Engineer: The target is an ankyrin repeat protein from sordariomyceta, possibly just one domain of it: MADLRNGPEQDQEHEGAKPSELIIEACRRNNTELLNSVIEECSSPEAAAKLLNEARSVLGNYAYHEAAANGHYEIIDLLLDQEGFECDPINKREGDTPLHSAVRWVNEQGSENQEYGISLIDMMLEAGSDPKIRNKAKLKAADLVNPRNTELRDLIQKAEYVLQNQGDFIDAEEEEDEGPTGSNSDSDFDEEPTNGKKR

The starting nanobody, numbered sequentially, is: QVQLQESGGGLVQAGGSLRLSCAASGTILSSNTNGWYRQAPGKERELVAGILIGGTTKYADSVKSRFTISRDNAKNTVYLQMNSLKPEDTAVYYCAAFDPRNGGTYYWGQGTQVTVSS

Analyst: Everything said here about structures and binding is computed, not measured.

Engineer: The first variant pairs I28→S in CDR1 with K58→R in CDR2. I28 has no stable target contact, while K58 forms salt bridges with the target's E115 and E151. What happens?

Analyst: The modelled interface improves, and this becomes the parent sequence. R58 keeps both salt bridges and packs against target I118, although the binder's P100 and R101 lose some packing. S28 makes no lasting contact, so arginine is the likelier cause, but neither substitution is tested alone.

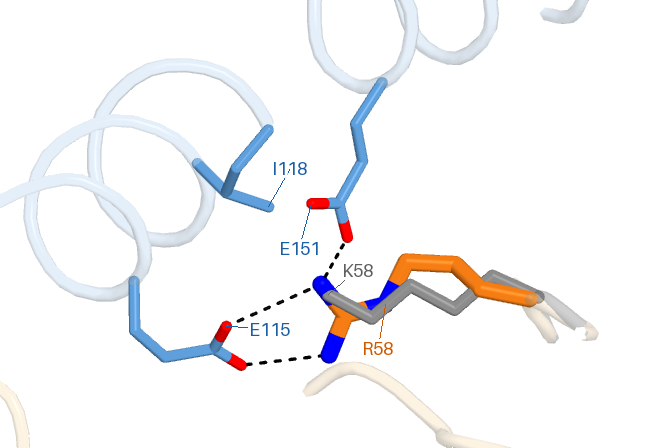
K58→R near target E115, I118 and E151, with the old binder overlaid on the new pose, the old side chain gray, the new one orange and target residues blue. Each close-up shows one of several predicted models, with close polar atoms joined by dashes; a bond that most other predictions lack is treated as absent in the text.

Engineer: What about G54→Y in CDR2? The glycine only grazes the target's D122 and E126.

Analyst: It gives a better predicted binder and is carried forward. Y54 lies against target M123 and E126, so the ring probably covers helix surface that glycine leaves bare.

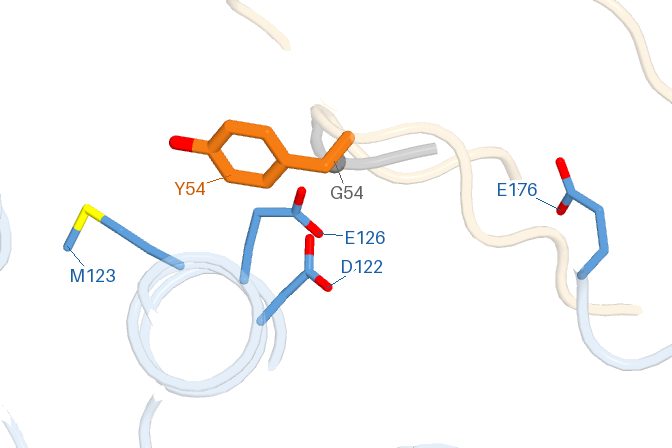
G54→Y with target D122, M123 and E126.

Engineer: In CDR3, F98 rests on the target's E115 and Y116. How does F98→D fare?

Analyst: The modelled interface deteriorates sharply, and no reliable pose emerges. Losing the ring's packing is a plausible cause, perhaps compounded by placing an acid beside E115. F98 stays.

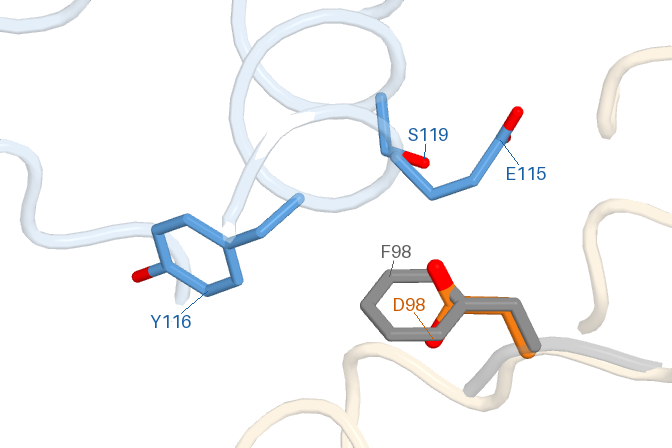
F98→D overlaid on the parent's pose, near target E115, Y116 and S119.

Engineer: Take T33→D, R101→Y and Y106→W together. T33 in CDR1 brushes the target's E115 and S119. In CDR3, R101 packs against target Y73, and Y106 against E115.

Analyst: The combination is predicted to improve binding and becomes the parent sequence. D33 hydrogen-bonds to S119 and packs against E115 despite their like charges. Y101 lies on target Y73 and E74 and hydrogen-bonds to D77, while W106 keeps the E115 contact. Elsewhere, the binder's T56 gains hydrogen bonds to target D122 and E126, and its P100 comes off S119. The added polar bonds may help, but this variant cannot apportion the credit.

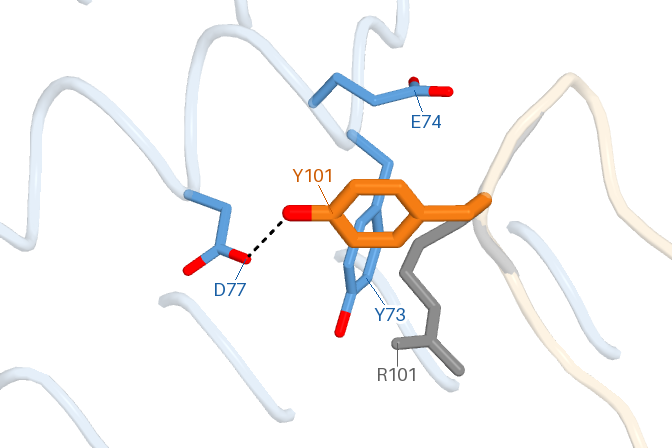
R101→Y with target Y73, E74 and D77.

Engineer: G104 in CDR3 makes only glancing contact with the target's Y116. What does G104→R do?

Analyst: The result is a far poorer predicted binder, with no dependable placement, so glycine remains. So slight a contact explains little. The loop may need glycine's flexibility, or lack room for arginine.

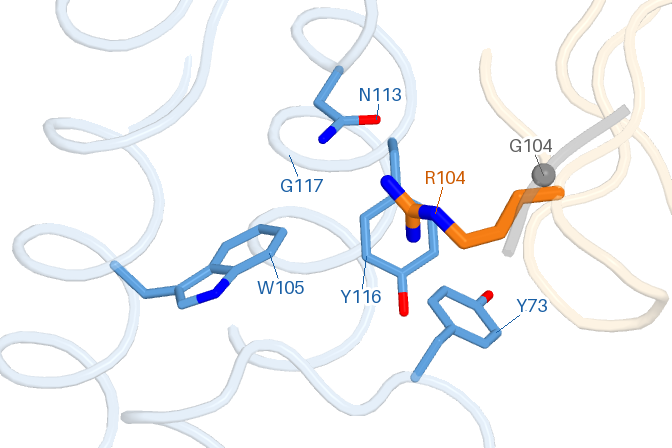
G104→R overlaid on the parent's pose, near target Y73, W105, N113 and Y116.

Engineer: And L52→S with G103→M? L52 in CDR2 sits against the target's I118 and D122, and G103 in CDR3 skims its E74 and Y116.

Analyst: This pair is predicted to impair binding severely, leaving the pose uncertain, and is dropped. Serine may give up leucine's packing, or methionine may crowd the loop.

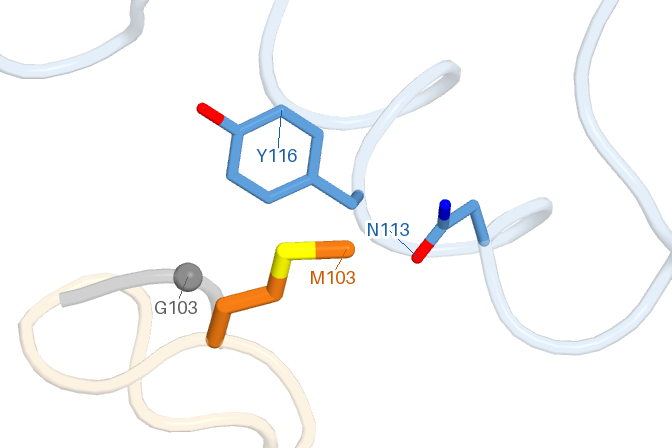
G103→M overlaid on the parent's pose, near target N113 and Y116.

Engineer: Suppose CDR3 takes P100→L and W106→N. The proline leans on the target's Y73, the tryptophan on its E115.

Analyst: The modelled interface deteriorates greatly, without a trustworthy pose, and the parent sequence stands. Proline restrains the backbone and tryptophan offers a broad face, so either loss could matter.

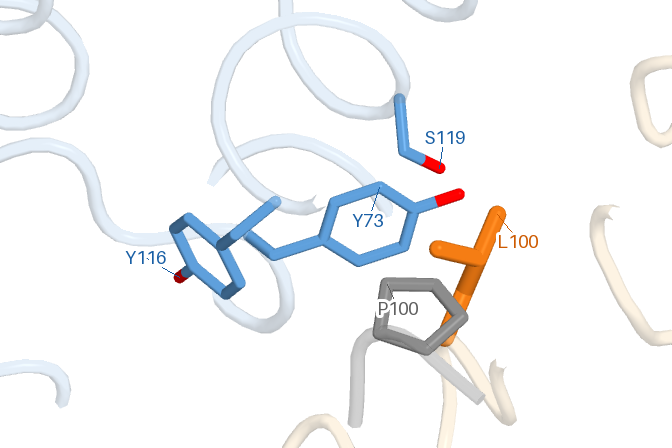
P100→L overlaid on the parent's pose, near target Y73, Y116 and S119.

Engineer: How about F98→I, where the ring meets the target's E115 and Y116?

Analyst: That is a much poorer predicted binder, with no convincing pose, and it is set aside. Isoleucine is nonpolar but branched, which suggests that hydrophobicity cannot replace the flat ring's fit.

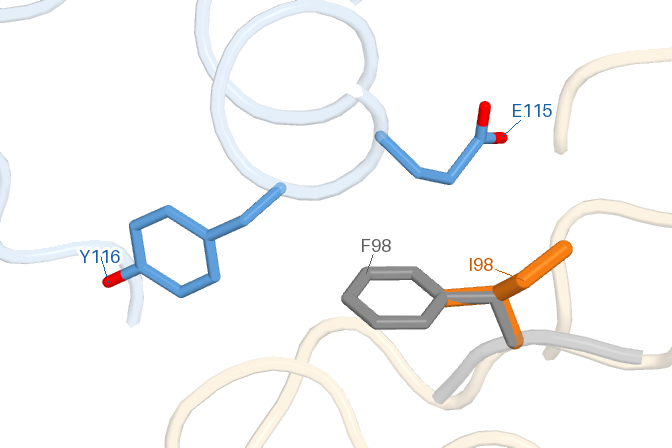
F98→I overlaid on the parent's pose, near target E115 and Y116.

Engineer: What if W106→L replaces the side chain lying on the target's E115?

Analyst: It is predicted to impair binding, so W106 stays. L106 finds no consistent contact, and the binder's D33 also stops packing against E115. A broad aromatic side chain probably reaches the glutamate where leucine falls short.

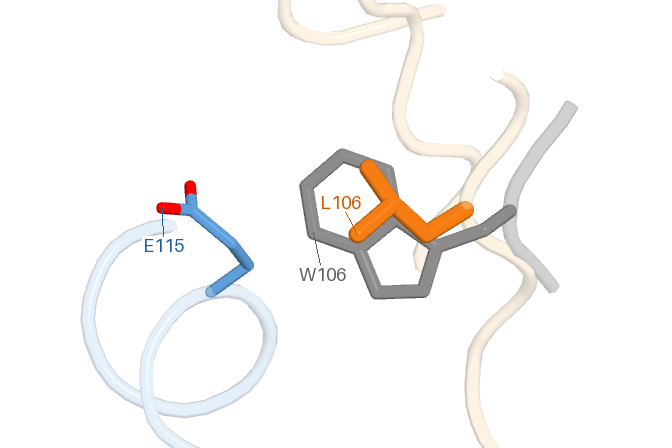
W106→L with target E115.

Engineer: Consider L52→N with W106→Y. The leucine contacts the target's I118 and D122, and the tryptophan its E115.

Analyst: Here the modelled interface deteriorates badly, the pose is unresolved, and neither substitution is kept. Tyrosine at 106 packs against E115 in the starting design, so suspicion falls more on polar asparagine facing I118, though that is not isolated.

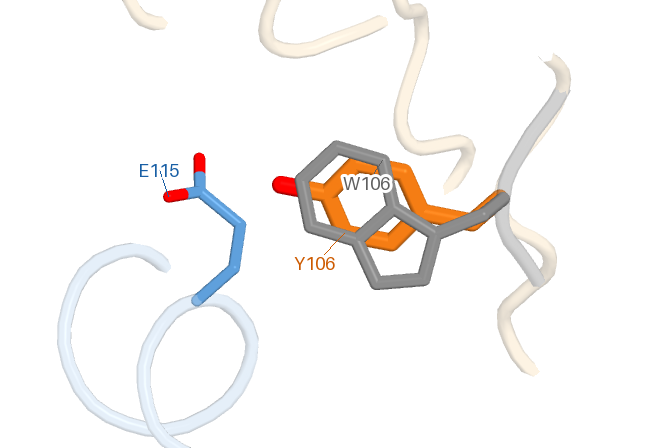
W106→Y overlaid on the parent's pose, near target E115.

Engineer: In CDR2, what comes of L52→I, Y54→P and T56→D? On the target, L52 meets I118 and D122, Y54 covers M123 and E126, and T56 hydrogen-bonds to D122 and E126.

Analyst: They make a far poorer predicted binder that cannot be placed reliably, and are discarded. Proline removes a ring and constrains the loop, aspartate faces acids, and isoleucine changes the packing shape. Any of these could contribute.

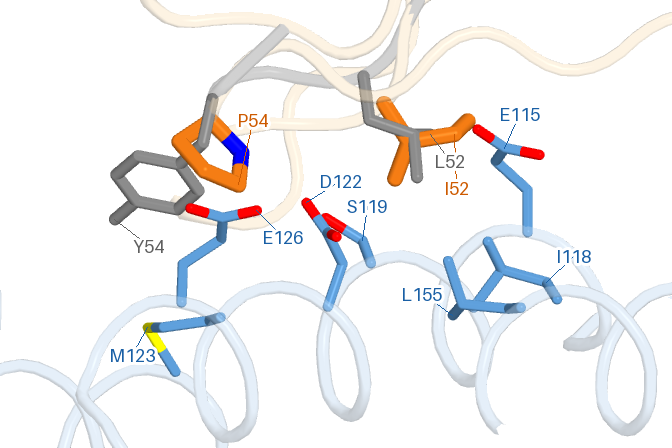
L52→I and Y54→P overlaid on the parent's pose, near target I118, D122, M123 and E126.

Engineer: Then Y54→K, F98→L and N102→K? Y54 lies on the target's M123 and E126, F98 on its E115 and Y116, and the backbone of N102 hydrogen-bonds to its E74.

Analyst: These are predicted to impair binding heavily, with no credible pose, so the parent sequence holds. Adding lysines near acids apparently cannot offset losing the aromatic rings, although the individual effects are unknown.

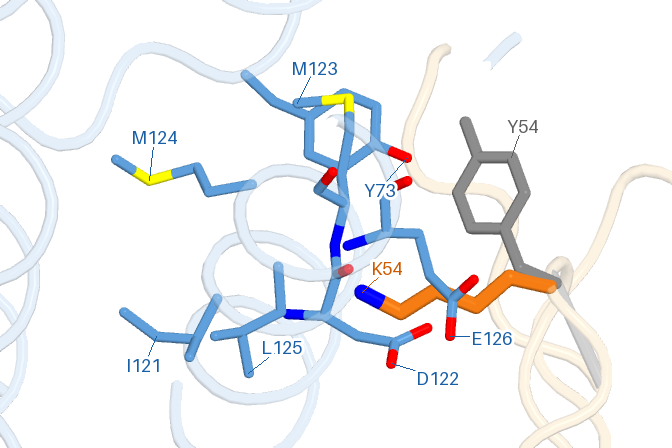
Y54→K overlaid on the parent's pose, near target D122, M123 and E126.

Engineer: Y101 packs against the target's Y73 and E74 and hydrogen-bonds to its D77. What does Y101→A change?

Analyst: The modelled interface deteriorates, and tyrosine is retained. A101 only skims E74. The binder's P100 regains target S119, but its T56 loses the hydrogen bond to E126, and its T57 a backbone bond to target K158. Tyrosine therefore seems to help seat the whole nanobody.

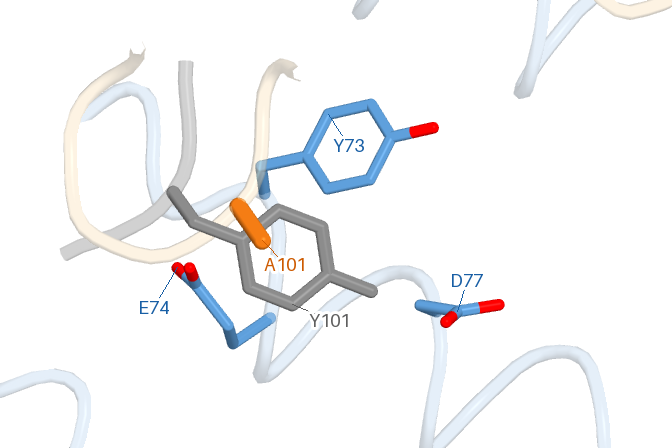
Y101→A with target Y73, E74 and D77.

Engineer: What about T56→R, Y101→R and G104→I? T56 bonds to the target's D122 and E126, Y101 engages its Y73, E74 and D77, and G104 grazes its Y116.

Analyst: The variant is a much poorer predicted binder, lacks a clear pose, and is not adopted. Arginine at 101 is compatible with the starting pose, so bulk at 104 or disrupted hydrogen bonding at 56 seems more likely responsible.

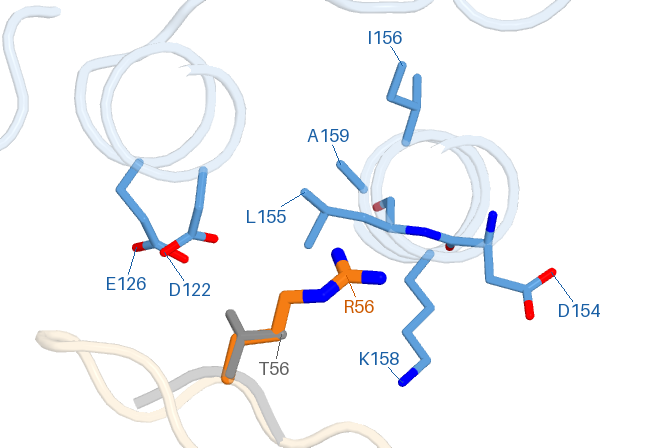
T56→R overlaid on the parent's pose, near target D122, E126, L155 and K158.

Engineer: And F98→Y, adding a hydroxyl to the ring against the target's E115 and Y116?

Analyst: It is predicted to impair binding drastically, with no settled pose, and F98 remains. The site may have neither room nor a bonding partner for the hydroxyl.

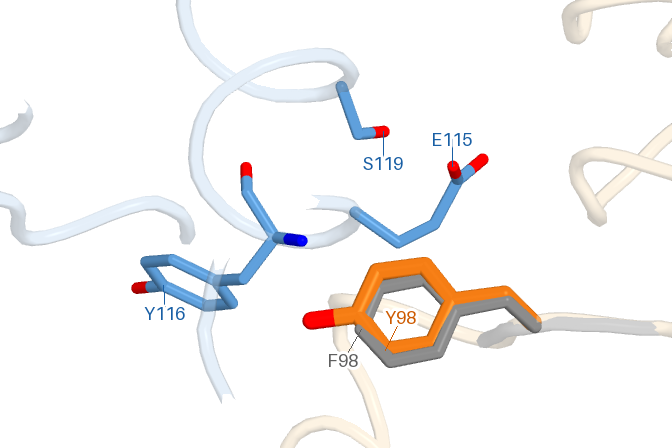
F98→Y overlaid on the parent's pose, near target E115, Y116 and S119.

Engineer: Which design comes out best overall?

Analyst: The one carrying I28→S, T33→D, G54→Y, K58→R, R101→Y and Y106→W. It is a far better predicted binder than the start, with a confidently modelled interface: QVQLQESGGGLVQAGGSLRLSCAASGTSLSSNDNGWYRQAPGKERELVAGILIYGTTRYADSVKSRFTISRDNAKNTVYLQMNSLKPEDTAVYYCAAFDPYNGGTWYWGQGTQVTVSS

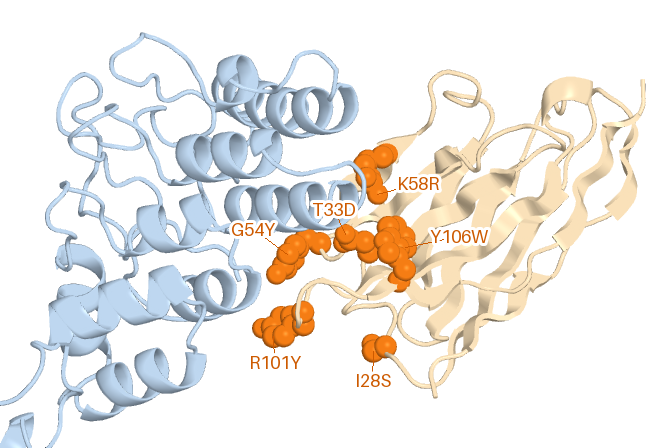
The final complex, with the target pale blue, the binder pale orange and side chains that differ from the start as orange spheres.

Engineer: What does this target want from a binder?

Analyst: The predictions favor aromatic packing and well-placed polar groups on its acidic helices. In CDR3, that means phenylalanine at 98 against target E115 and Y116, tyrosine at 101 spanning Y73 to D77, and a large aromatic at 106 on E115. In CDR2, they favor tyrosine at 54 over target M123 and E126.

With less certain individual roles, the binder's L52 supplies nonpolar packing, D33 and T56 side-chain hydrogen bonds, T57 and N102 backbone bonds, and R58 salt bridges, while P100, G103 and G104 probably shape CDR3.

The predictions argue against replacing F98, even conservatively, trimming 101 or 106 to smaller aliphatic residues, enlarging G104 and, more tentatively, making 52 polar. Every variant that adds positive charge fares far worse, so the predictions favor fit over simply countering the target's acidity.